Mutational analysis of a minibinder against a polymerase beta nucleotidyltransferase domain-containing protein

The target was a polymerase beta nucleotidyltransferase domain-containing protein from unclassified Candidatus Dependentiae.

Target sequence (possibly a single domain): MHCSIKMETKMLKNIDEKTKKKIIDLISVILPEAQIYLFGSRARQDFRQSSDIDIALNTGEMIDFGIMLEIKDVLNATNIPQKIDVVDMNLISKEMRAEIEAEGILWKK

Starting binder sequence: QKSFWKEIFKFNSDEKLIEILKEFKKKVMKSDVVNPDDEESEEVQKLYKDFLNLFKDVLKNADEKDKEELISAIRSLFYFLLRAYKRLKKLKQ

Folding the sequences together gives this model.
Amino acid sequence: MHCSIKMETKMLKNIDEKTKKKIIDLISVILPEAQIYLFGSRARQDFRQSSDIDIALNTGEMIDFGIMLEIKDVLNATNIPQKIDVVDMNLISKEMRAEIEAEGILWKK
Amino acid sequence: QKSFWKEIFKFNSDEKLIEILKEFKKKVMKSDVVNPDDEESEEVQKLYKDFLNLFKDVLKNADEKDKEELISAIRSLFYFLLRAYKRLKKLKQ
């Protein structure tokens, strides 16, 4: 277990913990049953400070478009400076799904 | 449709709003509201008063012009959340 802790630290912070918690909390108060993944450059450890934050949501079925719109809107209304992109895992291409499955980091079950 | 989120964030910290939303979710999940579009329903009216009260400090400190815009945004947010949570109540049954 000590080795696992060091590996977690070496994976480095792809986003600060306050920003991560804020994103999780806002999505969860709107859509409590969604699994939340970080993907894209931040999940790959190939990012700059200004890089987008790419979020994928999974509820097991298509998420209502109006709910997705409001989730995108609330995240962009915060003081988070980076652009936040949100996708529904049940609507994305096979290529994007494969990217998330290979490289995504589960933030919330 | 105009983003009520931006209007609400003008007057609330991100953290304060998250606290308000968590508290309201608990109230809705305990409520007997069946039809969120029935504005004359006593249950809907009670929930709206409870939701508005969660913003009382911000509303008290706002000038009259800002207060009207904020109340409108809070009302829009209320019905969005109520409809979103109606779906969640249905799934939890």

All structures and binding outcomes described here were predicted by computation, and none was tested experimentally.

The first mutant combined Asp14Gln and Phe80Leu. Binder Asp14, in helix 2, had formed a salt bridge with target Lys22, touched Thr78 and hydrogen-bonded to the Asn79 backbone, while Phe80, in helix 4, had rested on target Ile30, Ile67 and Glu70. Computed binding went down, and the starting design remained the incumbent. Gln14 lost both polar interactions, and Leu80 reached only target Ile30. Either the missing charge or the smaller hydrophobic surface could have been responsible.

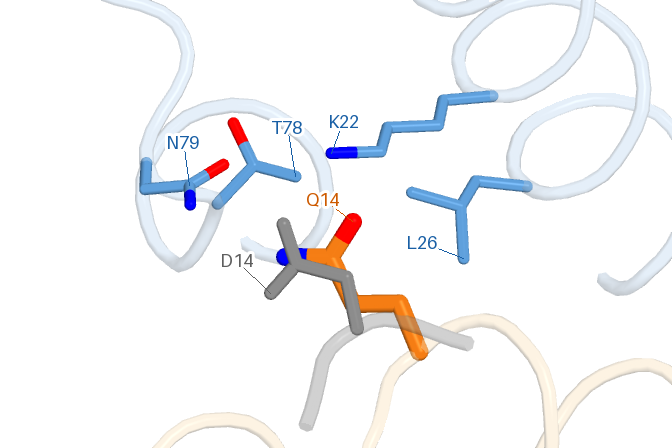
Asp14Gln, with the old side chain in gray, the new one in orange, and target Lys22, Leu26, Thr78 and Asn79 in blue. Each close-up shows one of several predicted models, with close polar atoms joined by dashes; the description keeps to bonds found in a majority of the models.

Trp5Glu was paired with Leu21Glu. In helix 1, binder Trp5 had lain against target Ile30, Asp73 and Val74 and hydrogen-bonded to the side chain and backbone of Glu70; in helix 2, Leu21 had covered target Val29. Computed binding fell sharply. The mutant could not be placed reliably, plausibly because carboxylates suited neither the nonpolar patch nor its acidic rim.

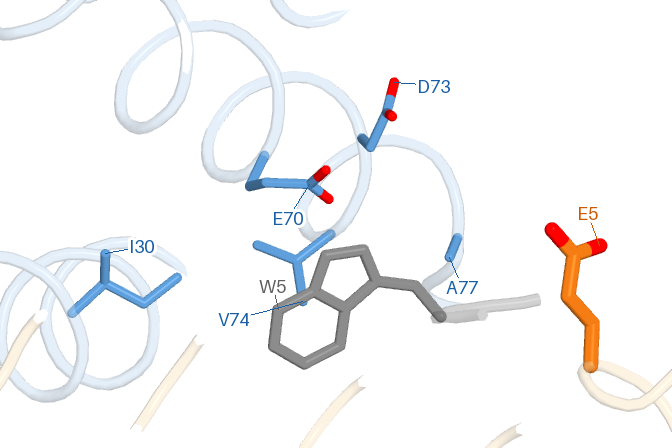
Trp5Glu, overlaid on the incumbent's pose, with target Ile30, Glu70, Asp73 and Val74.

The next mutant carried Ser3Glu, at a loop residue that had only grazed target Asp73, and Phe80Tyr, at the ring contacting target Ile30, Ile67 and Glu70. The result was a large drop in computed binding. Glu3 found no stable partner, Tyr80 lost both isoleucines, and binder Phe4 and Trp5 each lost an interaction with target Glu70. The hydroxyl may have fitted poorly beside nonpolar residues, although the added charge could also have contributed.

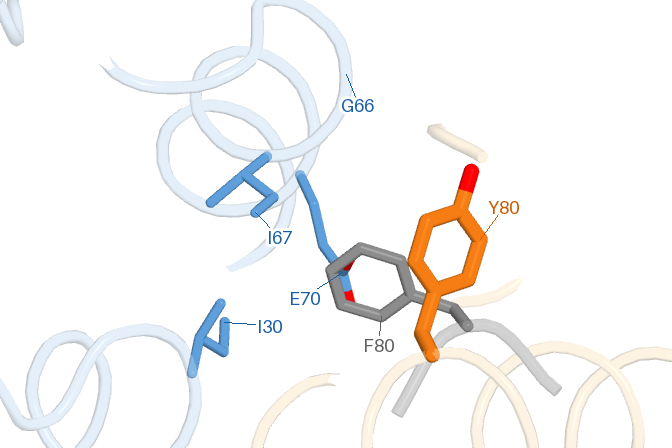
Phe80Tyr beside target Ile30, Ile67 and Glu70.

Ile18Arg and Phe80Lys replaced two hydrophobic binder residues: Ile18, in helix 2, had sat against target Lys22, Asp25 and Leu26, and Phe80 against target Ile30, Ile67 and Glu70. Computed binding went far down. The binder adopted a different pose, with Arg18 touching target Leu69 and pairing with Asp73, and Lys80 touching target Ile67. The original arrangement probably could not accommodate one or both charges.

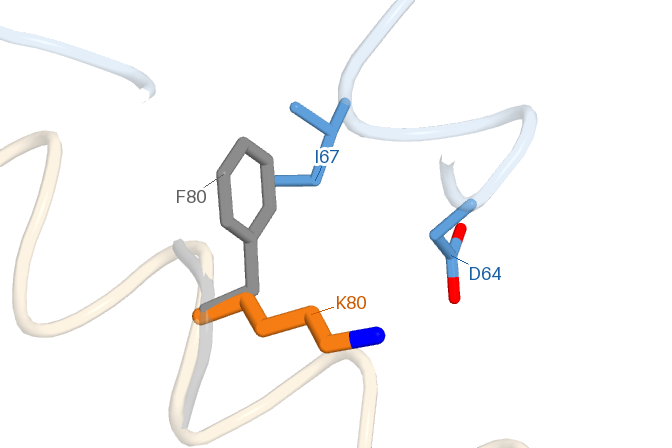
Phe80Lys, with the old binder overlaid on the new pose, near target Asp64 and Ile67.

Asp14Gly and Lys22Arg both altered helix 2. Binder Asp14 had engaged target Lys22, Thr78 and Asn79, and the binder's own Lys22 had paired with target Asp25, close to the like-charged Lys21. This mutant showed much lower computed binding. Arg22 preserved the salt bridge, but Gly14 made no lasting contact, and binder Glu15 and Ile18 lost hold of target Lys22. These losses pointed toward the glycine, which removed a carboxylate and can loosen a helix, but it was not tested alone.

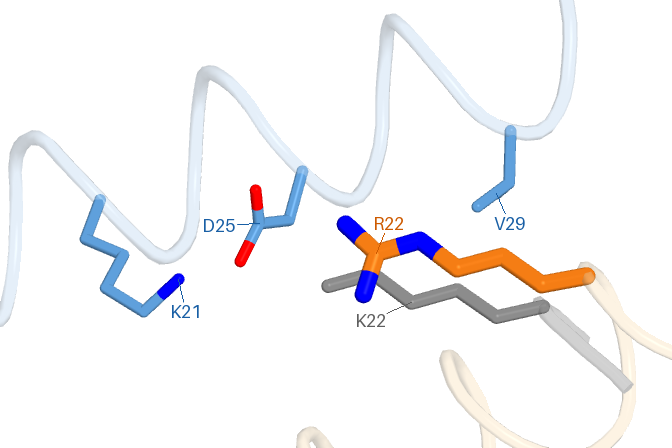
Lys22Arg in the binder, with target Lys21, Asp25 and Val29.

Phe9Ala was introduced with Lys92Glu. Binder Phe9, in helix 1, had covered target Val74, Ala77 and Thr78, and Lys92, in helix 4, had formed a salt bridge with target Glu33. Computed binding dropped steeply. Ala9 only brushed target Ala77, and Glu92 had no consistent partner. Reduced hydrophobic coverage and repulsion from target Glu33 were both plausible causes.

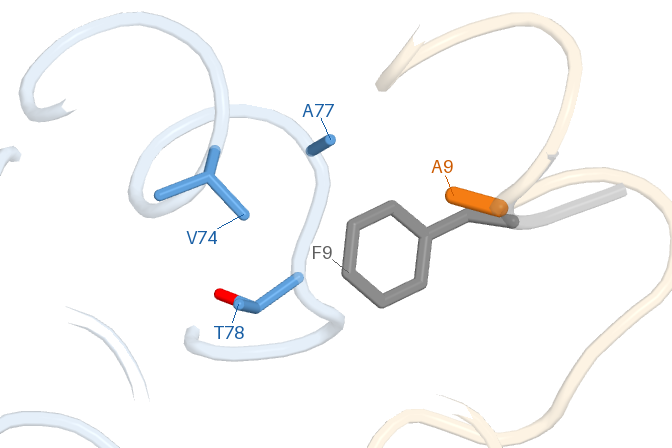
Phe9Ala facing target Val74, Ala77 and Thr78.

The single mutation Trp5Tyr exchanged the indole that had spanned target Ile30, Glu70, Asp73 and Val74 for a phenol. A large decrease in computed binding followed, and no dependable pose emerged. An aromatic ring with a hydrogen-bond donor was apparently insufficient, suggesting that the size and geometry of the indole mattered.

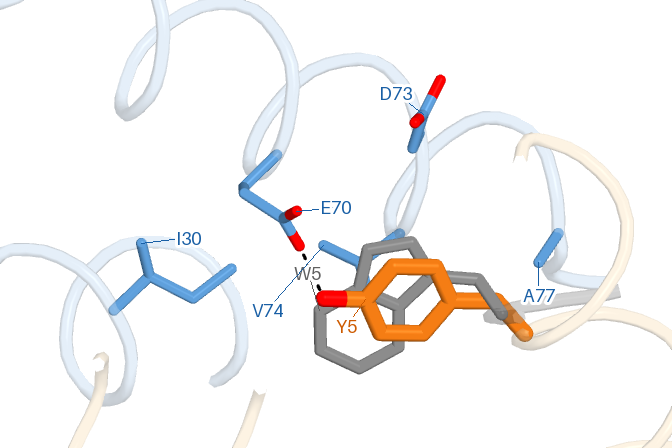
Trp5Tyr with target Ile30, Glu70, Asp73 and Val74.

Ala84Gln lengthened a helix 4 side chain that had scarcely reached target Ile30. Computed binding went up, and this mutant became the incumbent. Gln84 hydrogen-bonded to the backbone of target Ile30 and leaned on Ile67. Binder Phe9 gained contact with target Leu26, while Trp5 lost its bond to the target Glu70 backbone. Glutamine probably bridged a gap that alanine had left open.

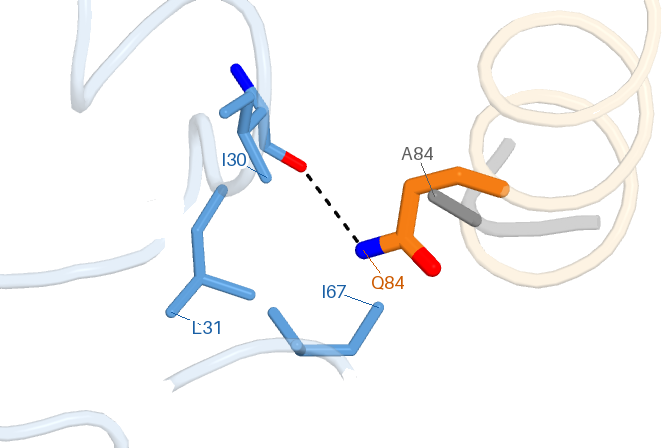
Ala84Gln near target Ile30, Leu31 and Ile67.

On this background, Phe9Asn was combined with Glu15Tyr. Binder Phe9 had contacted target Leu26, Val74, Ala77 and Thr78, and Glu15, in helix 2, had paired with target Lys18 and Lys22. Computed binding was greatly reduced, and the binder's placement became uncertain. A small polar amide on a largely nonpolar surface could have explained this, as could the removal of the acid.

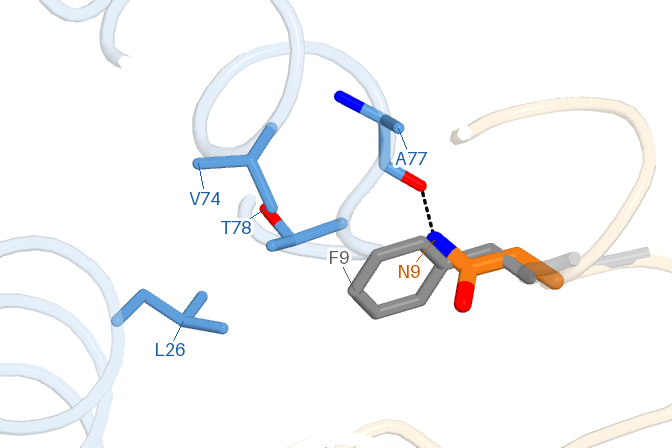
Phe9Asn with target Leu26, Val74, Ala77 and Thr78.

Another mutant carried Phe4Tyr and Lys22Ala. Binder Phe4, in helix 1, had leaned on target Glu70, and binder Lys22 had formed its salt bridge with target Asp25. Together the mutations lowered computed binding. Tyr4 hydrogen-bonded to target Glu70, but Ala22 made no stable contact, binder Asp14 lost target Thr78 and Asn79, and Glu15 lost target Lys22. Looser attachment of helix 2 may have outweighed the new bond.

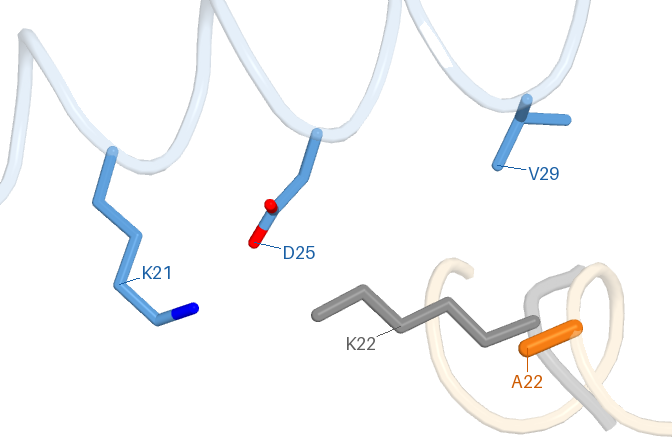
Lys22Ala in the binder, opposite target Lys21, Asp25 and Val29.

Glu15Leu, made alone, replaced the binder acid that had paired with target Lys18 and Lys22. Computed binding declined. Leu15 did not engage the target, and the neighboring Asp14 lost its contacts with target Thr78 and Asn79. The salt bridges probably helped to position this end of helix 2.

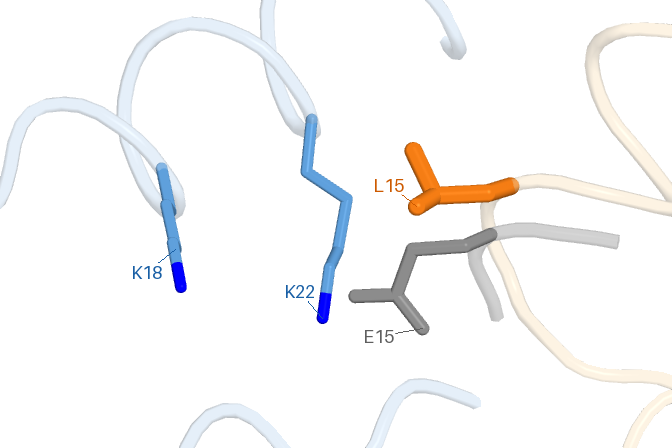
Glu15Leu beside target Lys18 and Lys22.

Trp5Tyr was then combined with Tyr85Phe. Binder Trp5 had contacted target Ile30, Glu70, Asp73 and Val74, and Tyr85, in helix 4, had touched target Val29 and hydrogen-bonded to its backbone. Computed binding fell far below that of the incumbent. Tyr5 still bonded to target Glu70 but no longer reached Ile30, and Phe85 touched target Val29 without the hydrogen bond. New contacts with target Asn76 and Asn79 accompanied losses at Leu26 and Pro32. Given its earlier effect alone, Trp5Tyr was the likelier cause.

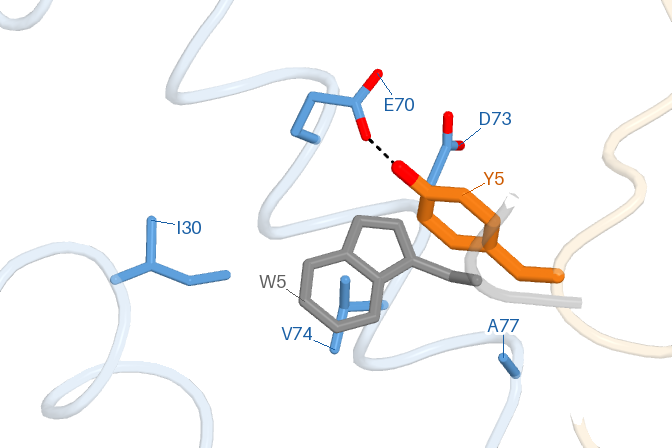
Trp5Tyr among target Ile30, Glu70, Asp73, Val74 and Ala77.

Phe9Leu and Tyr85Ile made two aromatic binder positions aliphatic. Phe9 had covered target Leu26, Val74, Ala77 and Thr78, and Tyr85 had engaged target Val29. Computed binding rose, and both mutations joined Gln84 in the incumbent. Leu9 retained only target Ala77, Ile85 had no persistent contact, and other losses included the Gln84 hydrogen bond and the contact of Phe80 with target Ile67. Binder Arg87, however, gained a salt bridge with target Glu33 and a hydrogen bond to the Ile30 backbone. Helix 4 may have settled differently, but the contacts did not fully explain the gain, and neither mutation was isolated.

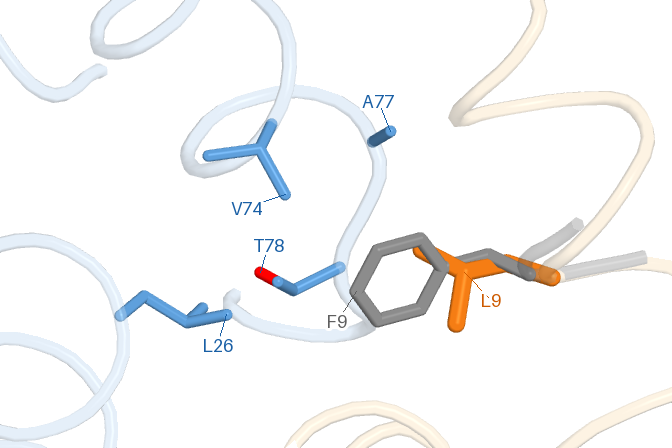
Phe9Leu with target Leu26, Val74, Ala77 and Thr78.

Ile18Glu and Leu21Ile changed adjacent turns of helix 2, where Ile18 had met target Lys22, Asp25 and Leu26, and Leu21 had met target Val29. Computed binding went down sharply, and the prediction yielded no trustworthy pose. A carboxylate beside target Asp25 and Leu26 seemed more disruptive than the exchange of leucine for its isomer, though the effects were not separated.

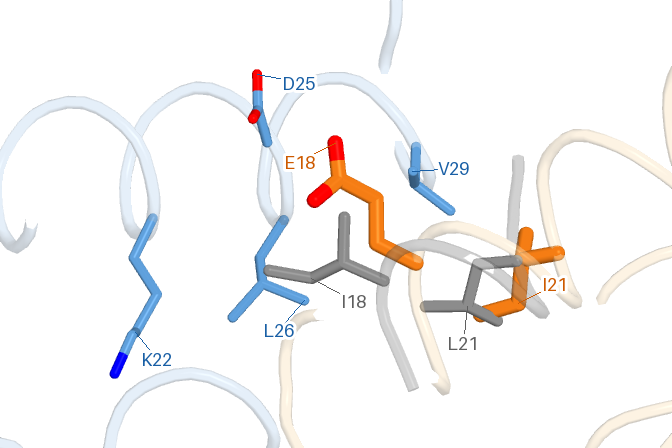
Ile18Glu and Leu21Ile with target Lys22, Asp25, Leu26 and Val29.

Leu9Tyr was paired with Ile18Leu. Binder Leu9 had touched target Ala77, and Ile18 had lain across target Lys22, Asp25 and Leu26. The pair produced a large fall in computed binding. Tyr9 added a contact with target Thr78, but Leu18 lost target Lys22 and binder Lys6 lost target Ala77. The hydroxyl at position 9 or the altered branching at position 18 may have disturbed the fit, although the contact changes were modest for so large an effect.

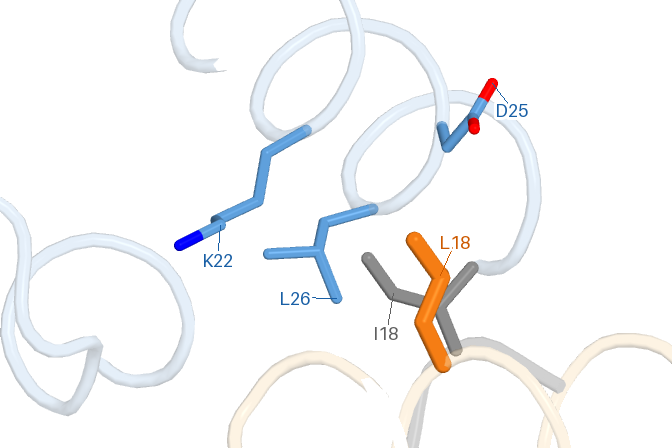
Ile18Leu against target Lys22, Asp25 and Leu26.

Leu52Phe and Leu88Tyr introduced two rings. Binder Leu52, in helix 3, had made no regular target contact, whereas Leu88, in helix 4, had rested on target Pro32. Computed binding increased, making this mutant the incumbent. Phe52 stayed out of the interface, Tyr88 remained on target Pro32, and Arg87 lost its bond to the target Ile30 backbone. Aromatic rings often stack well on proline, and Phe52 might have improved the binder's own packing, but the contacts established neither explanation.

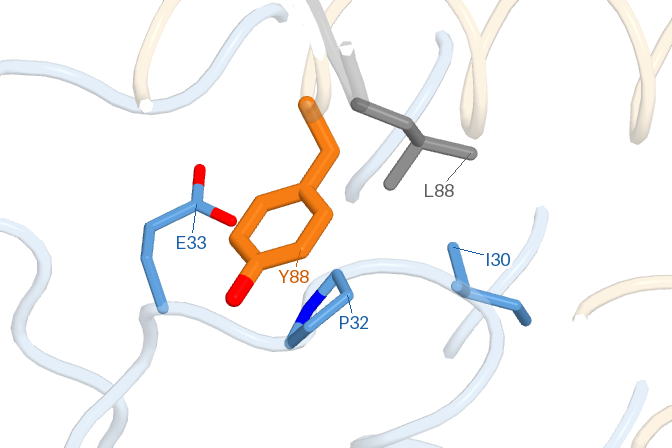
Leu88Tyr near target Ile30, Pro32 and Glu33.

Trp5Met placed a flexible side chain where the indole had contacted target Ile30, Asp73 and Val74 and hydrogen-bonded to Glu70. Computed binding dropped greatly. Met5 touched target Ile30, Glu70 and Val74 but bonded to Glu70 only through its own backbone. Binder Ser3 gained contacts with target Glu70 and Asp73, and Phe80 regained target Ile67. These additions apparently could not replace a broad, rigid ring with its own hydrogen-bond donor.

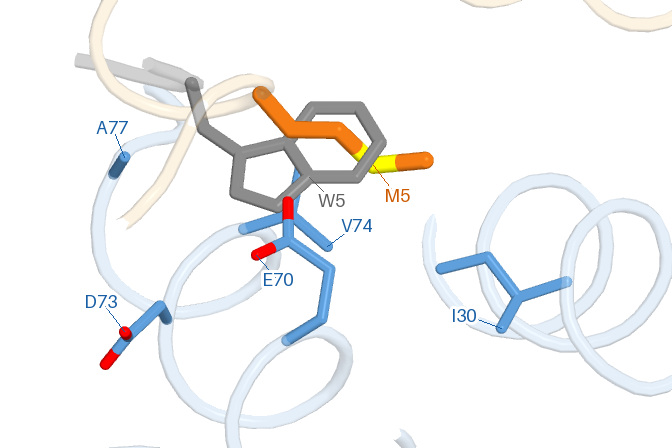
Trp5Met with target Ile30, Glu70, Asp73 and Val74.

The best design overall carried Phe9Leu, Leu52Phe, Ala84Gln, Tyr85Ile and Leu88Tyr. Its computed binding was far above that of the starting design, and its interface was predicted with confidence.

Final binder sequence: QKSFWKEILKFNSDEKLIEILKEFKKKVMKSDVVNPDDEESEEVQKLYKDFFNLFKDVLKNADEKDKEELISAIRSLFYFLLRQIKRYKKLKQ

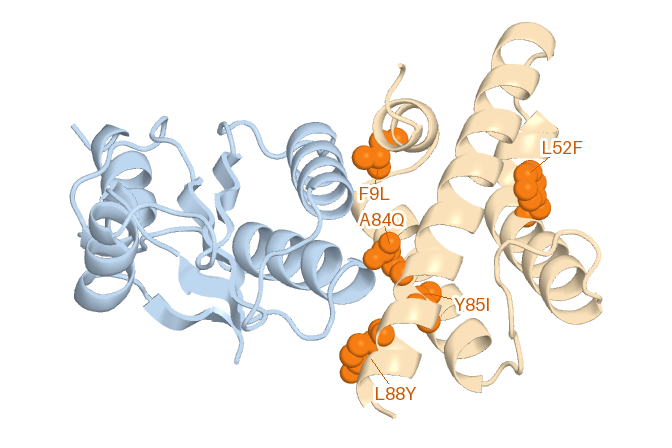
The final complex, with the target in pale blue, the binder in pale orange and the mutated side chains as orange spheres.

Taken together, the predictions favored a binder that covered the target's nonpolar helical surface and matched the charges around it. Binder Trp5 was the clearest requirement, combining broad contact over target Ile30 and Val74 with hydrogen bonding to Glu70; neither tyrosine nor methionine could substitute. Hydrophobic Ile18, Leu21 and Phe80 covered target Leu26, Val29 and Ile30, and leucine sufficed at position 9, although the evidence at these positions came only from double mutants.

At the rim, the predictions favored acids at binder positions 14 and 15 facing target Lys22, and bases at positions 22 and 87 facing target Asp25 and Glu33. Glutamine was preferred to alanine at position 84, beside target Ile67, and tyrosine at position 88, over target Pro32, belonged to a favorable pair of mutations. The changes to avoid, judged by computed binding, were replacing Trp5, putting charged or polar groups at the hydrophobic positions, and removing the salt bridges of helix 2.